# Shaping a nanobody interface against a fungal ACB domain-containing protein

The target, an ACB domain-containing protein from Dikarya or one domain of it: MSSTDQKFEKARDIVNSLPKDGNDKPTTNEQLEFYGLYKQAIVGDVNTSRPGIMSFAERHKWDAWKAREGLSQEDAKTKYVEVSEELFIQSPWLNVLFLSSPLIASDSY

The starting binder, a nanobody (VHH): EVQLVESGGGLVQPGGSLRLSCAASGFSLSDYFVGWFRQAPGQEREFVALIFDDGSIIDYSDSAKGRFTISRDNAKNTVYLQMNSLKPEDTGVYFCAAERLFTGVDGAETLSYWGQGTQVTVSS

Here is the predicted structure of the unmutated complex.
Amino acid sequence: MSSTDQKFEKARDIVNSLPKDGNDKPTTNEQLEFYGLYKQAIVGDVNTSRPGIMSFAERHKWDAWKAREGLSQEDAKTKYVEVSEELFIQSPWLNVLFLSSPLIASDSY
Amino acid sequence: EVQLVESGGGLVQPGGSLRLSCAASGFSLSDYFVGWFRQAPGQEREFVALIFDDGSIIDYSDSAKGRFTISRDNAKNTVYLQMNSLKPEDTGVYFCAAERLFTGVDGAETLSYWGQGTQVTVSS
């Protein structure tokens, strides 16, 4: 398992554990960005049709995935980690969870 | 009991204004996108406006741009559609719908509710 895969899996696990309600939950835009990057990382480019306008949450999920079309799966994993790091730094307890992981120690040069 | 209830519809002359309300009970709209849709007799339901849960993104149909304003008041658990410069073409039943995403990387789930609609009639 590569270092990128390990960082990605840790970030995924932390994102999946975020609160579903209350002040600490991700915004809809943040959730969409995580979703789009995750789908690009696991599946690659969109391979389904855009949902109809009456399913507007599903349509926005698809658009977030489509917006990452062309990223390699590895680059999508790297970007997912970067976006997760930005979110988690804003919360002291989430930042502690991140500091126990190499995800946060990356690449400030 | 979970409900979305639209109100504020009515009969208005062309050029007039109405403010529609979409009020939720049994759940908090603060976690939801809310959209307004409309359906004229004999037509398919069409998109009018959408507002994200935090108000960060707002989108309008071409026919609504410049005339309609969507807004939310989370303290009142309500979303509004201010409709100005109304035209006979705006006649129809107006529905609100609320959808949310649940946190999850493996496939965010959605949950949606629809209101029963409120009639808007713009008569020349």

The site spans helices and loops. One target loop presents the charged Lys20, Asp21 and Lys25 to the binder's CDRs. Another offers the hydrophobic Ile53, Met54 and Phe56 to the binder's framework. The target's helices contribute Thr28, Asn29, Gln31, Leu32, Tyr38 and the stretch from Ala57 to Lys61.

Numbering is sequential along each chain and follows no antibody scheme. All structures and binding outcomes are computed predictions, unconfirmed by measurement. Each variant is built on the running best, initially the starting binder, and compared with it.

## 1. p.Leu101His/p.Asp106Met

These CDR3 changes are predicted to impair binding. Originally, binder Leu101 rests against target Gln31, Leu32 and Lys61, while Asp106 hydrogen-bonds to target Tyr38. Histidine adds polarity where leucine packs, and methionine removes a good hydrogen-bond acceptor. Either could matter, but the variant cannot be placed reliably on the target.

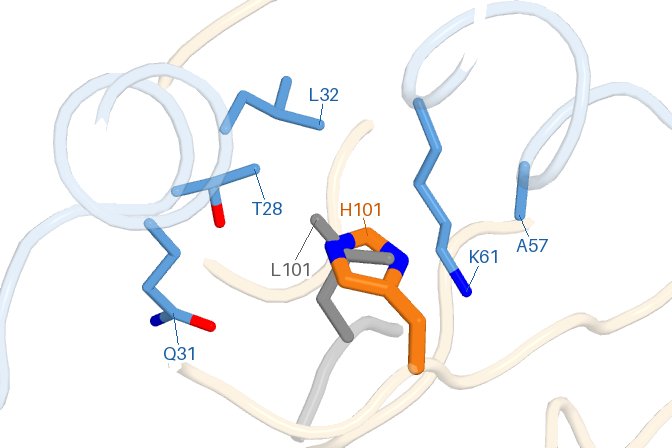
The p.Leu101His change, with the old side chain gray, the new one orange and target residues, including Gln31, Leu32 and Lys61, blue. Throughout, dashed lines are the polar contacts of just the one model drawn; the text counts only contacts that most of the models share.

## 2. p.Asp53Tyr/p.Glu99Leu

This pair gives a predicted loss. In CDR2, Asp53 forms a salt bridge with target Lys25 and a hydrogen bond to Thr28; in CDR3, Glu99 bonds to the backbone of target Ala57. Tyrosine lacks the charge and leucine the polar tip for these roles, a plausible explanation although the new contacts are uncertain.

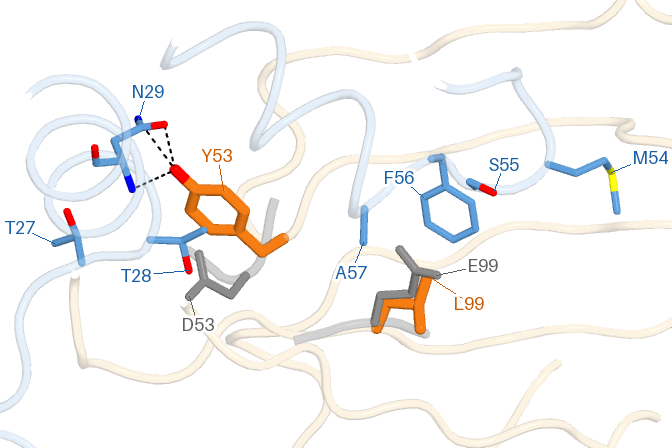
The p.Asp53Tyr/p.Glu99Leu changes beside target Thr28, Asn29, Phe56 and Ala57.

## 3. p.Phe33His/p.Thr110Arg

The result is a predicted loss. Phe33 in CDR1 lies against target Thr28, Phe56, Ala57 and His60, and Thr110 in CDR3 hydrogen-bonds to target Glu58. Histidine is more polar than phenylalanine and arginine much longer than threonine, but without a dependable model neither can be blamed.

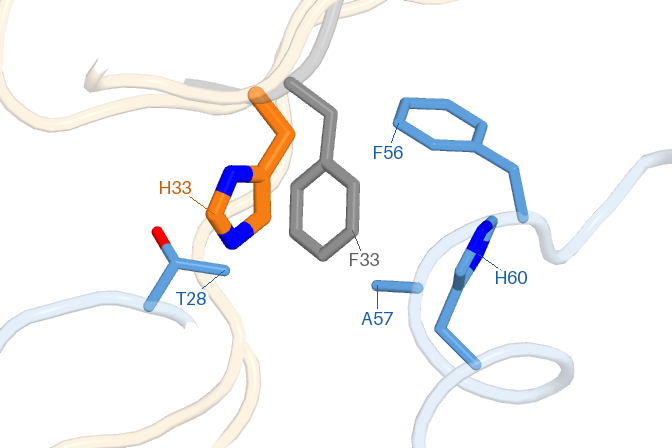
The p.Phe33His change among target Thr28, Phe56, Ala57 and His60.

## 4. p.Glu99Gln/p.Phe102Trp

These changes bring a large predicted gain and are carried forward. Binder Gln99 hydrogen-bonds to the target backbone at Met54, Phe56 and Ala57, where glutamate bonded only at Ala57. An amide both donates and accepts hydrogen bonds, which may suit this exposed backbone.

Binder Trp102 presses against target Val15, Lys20 and Gln31, whereas phenylalanine only grazed the latter two. Either change could drive the gain, which comes despite lost contacts elsewhere, including the bond from binder Ser56 to target Asn29.

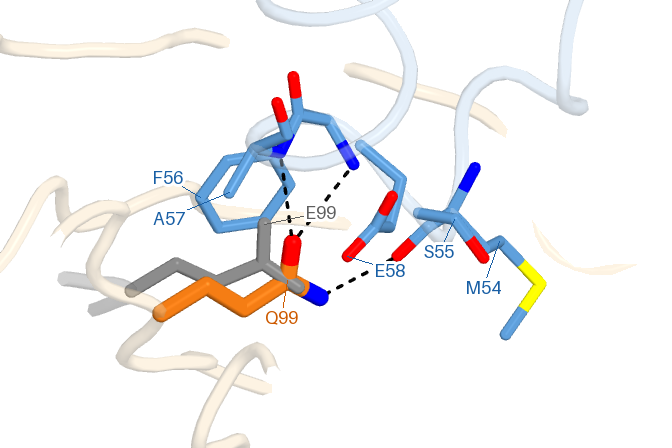
The p.Glu99Gln change beside the target segment from Met54 to Glu58.

## 5. p.Asp54His/p.Gln99Val

This variant is predicted to impair binding greatly. Asp54 in CDR2 only brushes target Thr28, so suspicion falls on binder Val99, whose side chain cannot reproduce glutamine's hydrogen bonds to the target backbone. No trustworthy arrangement of the complex emerges to check that inference.

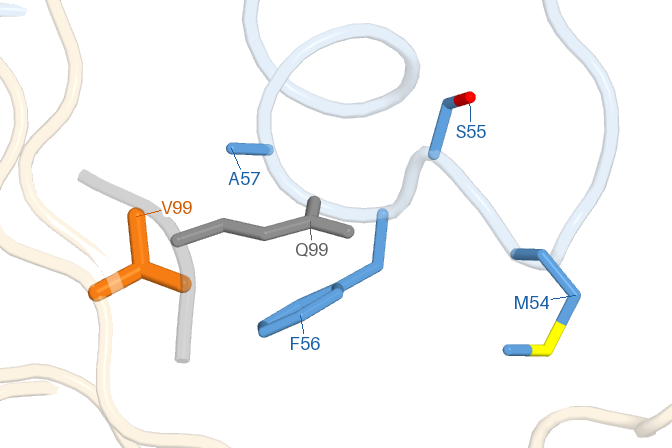
The p.Gln99Val change with target Met54, Ser55, Phe56 and Ala57.

## 6. p.Gln99Ser/p.Asp106Ile

A large predicted loss follows. Serine is polar but probably too short to span the target backbone as binder Gln99 does. Isoleucine meanwhile replaces the aspartate lying against target Tyr38. Where the new side chains settle is unresolved.

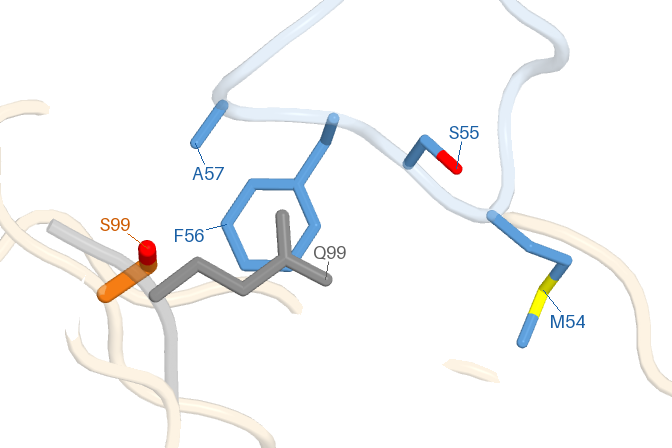
The p.Gln99Ser change alongside target Met54 through Ala57.

## 7. p.Leu101Val/p.Thr110Arg

Predicted binding is essentially unchanged, and the running best stays. The smaller binder Val101 retains target Leu32 and Lys61 but loses Gln31. Binder Arg110 gives up threonine's bond to target Glu58 and finds no stable partner. Those contacts appear dispensable here, hinting that His33 is the greater problem in variant 3, although the backgrounds differ.

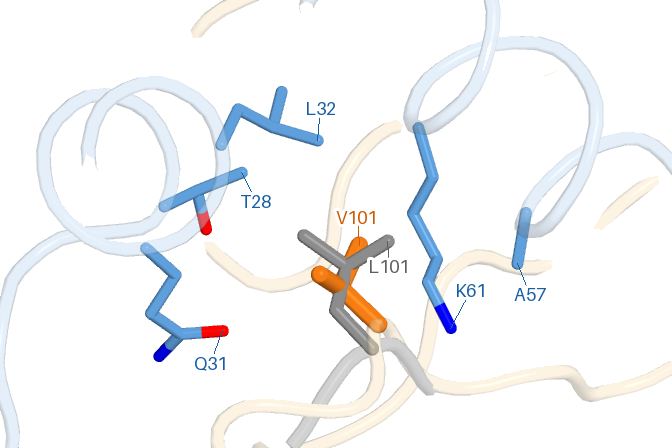
The p.Leu101Val change near target Gln31, Leu32 and Lys61.

## 8. p.Phe33Pro/p.Gln99Glu/p.Asp106Gly

Together these changes are predicted to impair binding. Binder Pro33 keeps contact with target Phe56 but not Thr28 or His60, and Gly106 loses target Tyr38. Binder Glu99 still hydrogen-bonds to the target backbone, but brings a negative charge close to target Glu58. Repulsion and reduced packing may both contribute.

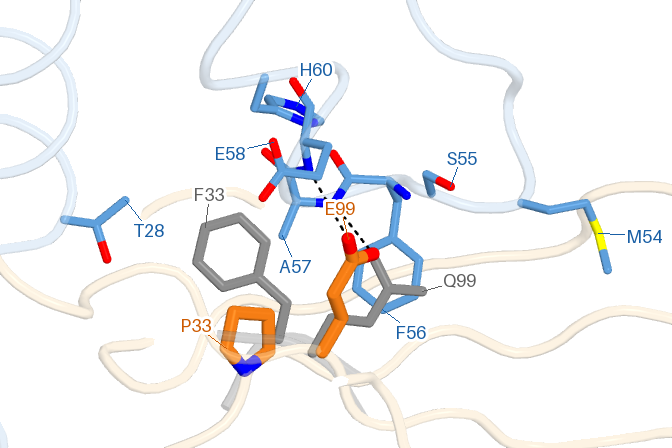
The p.Phe33Pro/p.Gln99Glu changes with target Thr28, Phe56, Glu58 and His60.

## 9. p.Gly107Gln/p.Ala108Gln

This CDR3 pair is predicted to be about neutral and is not retained. Binder Gly107 only skims target Tyr35 and Lys61, and its replacement makes no lasting contact. Binder position 108 loses its backbone hydrogen bond to target Lys61, perhaps offset by new packing between binder Val105 and target Tyr38.

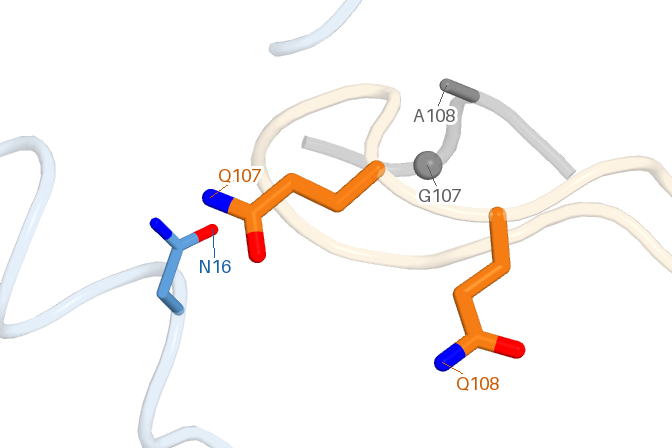
The p.Gly107Gln/p.Ala108Gln changes with target Asn16, the old binder superimposed on the new pose.

## 10. p.Gln99Thr/p.Arg100Tyr/p.Thr110Ile

The combination produces a large predicted loss. Binder Arg100 has only marginal contacts in the running best, whereas Gln99 bonds to the target backbone and Thr110 to target Glu58. The variant's binding geometry is uncertain, but since variant 7 tolerates losing the Glu58 bond, the shorter side chain at 99 is a reasonable suspect.

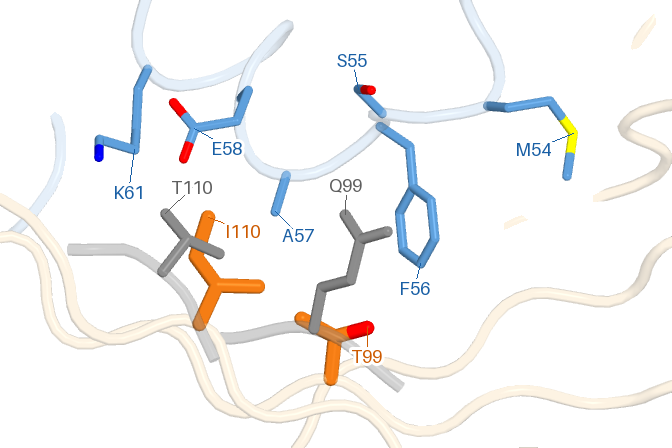
The p.Gln99Thr/p.Thr110Ile changes near target Met54 through Glu58 and Lys61.

## 11. p.Asp31Asn/p.Asp53Trp/p.Trp102Tyr

This variant is predicted to improve binding and becomes the running best. In CDR1, Asn31 trades aspartate's salt bridge with target Lys25 for a hydrogen bond and removes a negative charge near target Asp21. Binder Trp53 exchanges polar bonds to target Lys25 and Thr28 for packing against Thr28 and Asn29. Binder Tyr102 keeps target Lys20 but loses Val15 and Gln31. Relief of repulsion could explain the gain, though no change is isolated.

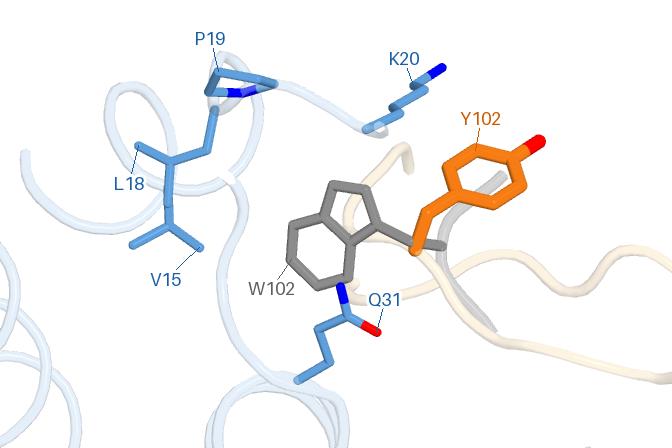
The p.Trp102Tyr change beside target Val15, Lys20 and Gln31.

## 12. p.Phe33Pro/p.Trp53Asp

A predicted gain makes this the running best. Restoring binder Asp53 recovers the salt bridge with target Lys25 and the hydrogen bond to Thr28. Binder Pro33 touches only target Thr28, giving up Phe56, Ala57 and His60, while binder Phe52 gains packing against target Thr28, Asn29 and Leu32. Proline may leave that ring room to settle in this background. Its presence here suggests that the loss in variant 8 owes more to the accompanying changes.

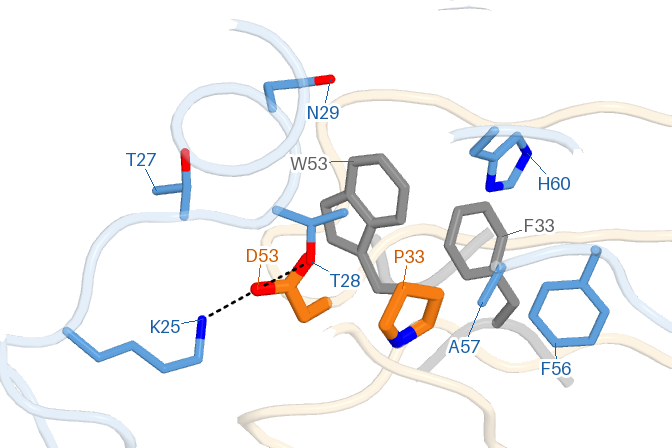
The p.Phe33Pro/p.Trp53Asp changes with target Lys25, Thr28, Asn29 and Phe56.

## 13. p.Asp53Asn/p.Asp106Ile/p.Ala108Asp

These changes are predicted to impair binding severely. Neutral binder Asn53 keeps the bond to target Thr28 but forfeits the Lys25 salt bridge. Binder Ile106 loses aspartate's hydrogen bond to target Asn16 and most of its contact with Tyr38. A new salt bridge from binder Asp108 to target Lys39 apparently cannot compensate.

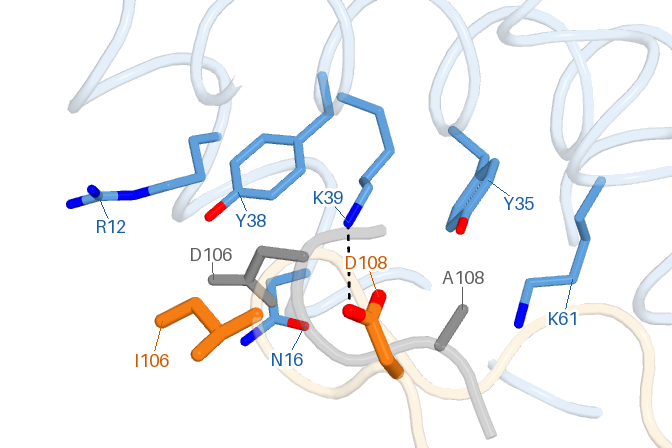
The p.Asp106Ile/p.Ala108Asp changes among target Asn16, Tyr38, Lys39 and Lys61.

## 14. p.Gln99Glu/p.Val105Leu/p.Asp106Gly

Here the predicted loss is large. Binder Glu99 lacks glutamine's bonds to the target backbone. Binder Val105 nestles among target Val15, Phe34, Tyr38 and Tyr80, whereas leucine meets Arg12 and Tyr38, suggesting a poorer fit for the longer side chain. Hydrogen bonds to target Asn16 disappear at both binder positions 105 and 106, so several causes are possible.

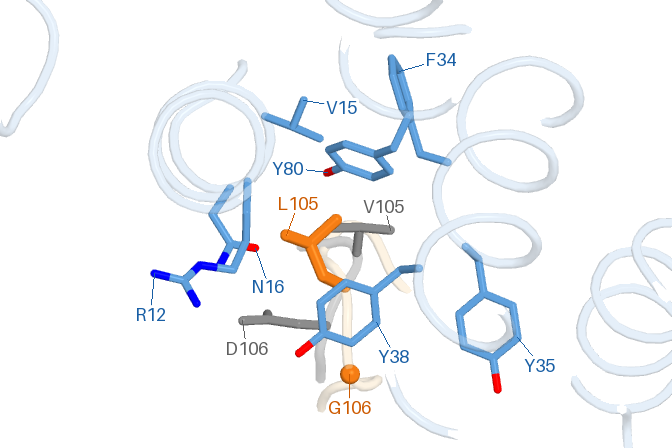
The p.Val105Leu/p.Asp106Gly changes with target Arg12, Val15, Asn16, Phe34, Tyr38 and Tyr80.

## 15. p.Pro33Leu/p.Asp53Ser/p.Asp106Lys

This set yields a predicted loss. Binder Leu33 contacts target Phe56 instead of Thr28, and Ser53 keeps the bond to target Thr28 without the Lys25 salt bridge. Binder Lys106 reverses a charge and holds neither target Asn16 nor Tyr38. The binder also shifts on the target, making the effects hard to separate.

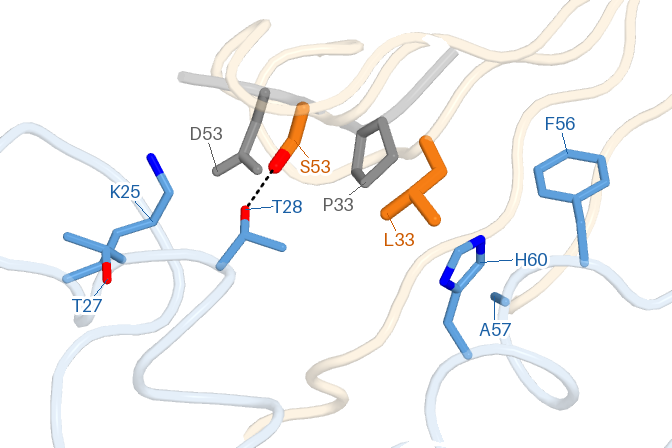
The p.Pro33Leu/p.Asp53Ser changes near target Lys25, Thr28 and Phe56.

## 16. p.Phe52Ile/p.Ala98Asp

The pair is predicted to impair binding sharply. Phe52 in CDR2 covers target Thr28, Asn29, Leu32 and His60, while isoleucine reaches only Thr28. In CDR3, Asp98 loses alanine's faint contact with target Phe56. Removing the broad aromatic face may be costly, as may adding a charge with no target partner.

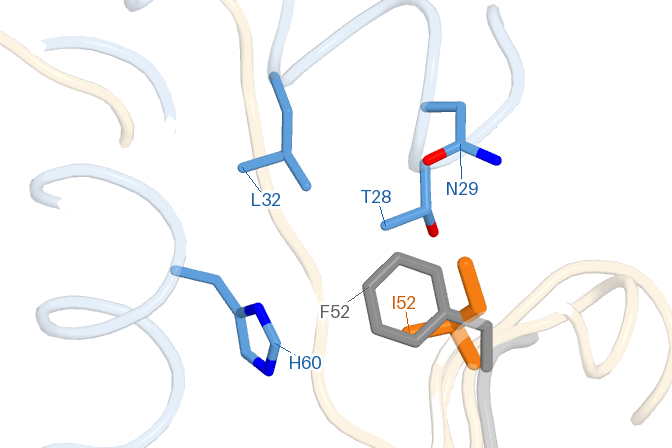
The p.Phe52Ile change against target Thr28, Asn29, Leu32 and His60.

## 17. p.Arg100Glu/p.Tyr102Trp

The outcome is a predicted loss. Binder Arg100, though near the positive target Lys25, forms a salt bridge with Asp21 and bonds to the backbone of Lys20; glutamate does neither. Binder Trp102 meets target Val15, Pro26 and Gln31 instead of Lys20. Because tryptophan accompanies a gain in variant 4, the charge reversal seems the likelier cause.

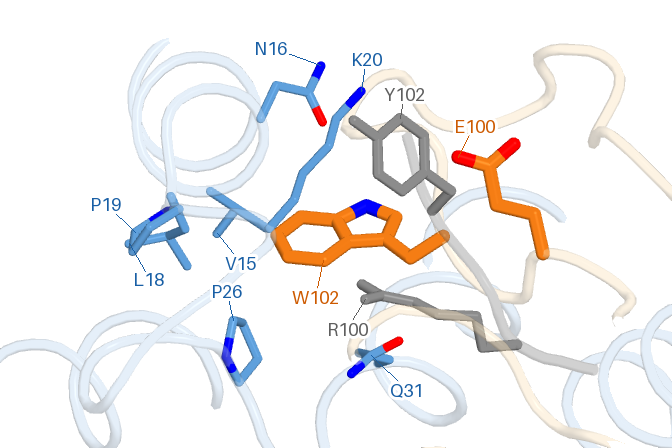
The p.Arg100Glu/p.Tyr102Trp changes with target Val15, Lys20, Pro26 and Gln31.

## The best design and what the target favors

Variant 12 ranks highest, with a large predicted gain over the start. Its net changes are p.Asp31Asn/p.Phe33Pro/p.Glu99Gln/p.Phe102Tyr.

Its sequence: EVQLVESGGGLVQPGGSLRLSCAASGFSLSNYPVGWFRQAPGQEREFVALIFDDGSIIDYSDSAKGRFTISRDNAKNTVYLQMNSLKPEDTGVYFCAAQRLYTGVDGAETLSYWGQGTQVTVSS

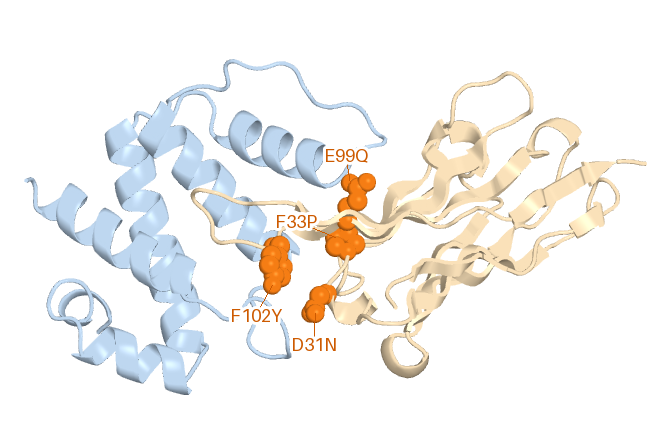
The whole final complex, with the target pale blue, the binder pale orange and the side chains that differ from the start as orange spheres.

Because every variant combines changes, preferences at single positions remain inferences. The predictions most consistently favor glutamine at binder position 99, a neutral amide long enough to bond with the target backbone from Met54 to Ala57. They also favor aromatic Phe52 against target Leu32 and His60, and compact, hydrophobic Val105 among target Val15, Phe34, Tyr38 and Tyr80. Framework residues Phe37, Arg45, Phe47, Leu50 and Trp114 cover the target's hydrophobic loop, although no variant tests them.

The favored charges pair binder Asp53 with target Lys25, Arg100 with target Asp21, and Asp106 with target Asn16 and Tyr38, leaving a neutral Asn31 near target Asp21. Binder Pro33 suits the final combination, position 102 accepts tyrosine or tryptophan depending on context, and positions 101, 107, 108 and 110 tolerate some variation.

The predictions argue against short, hydrophobic or acidic side chains at binder position 99, replacing Asp106, reversing the charge at 100, and removing the ring at 52 while adding a charge at 98.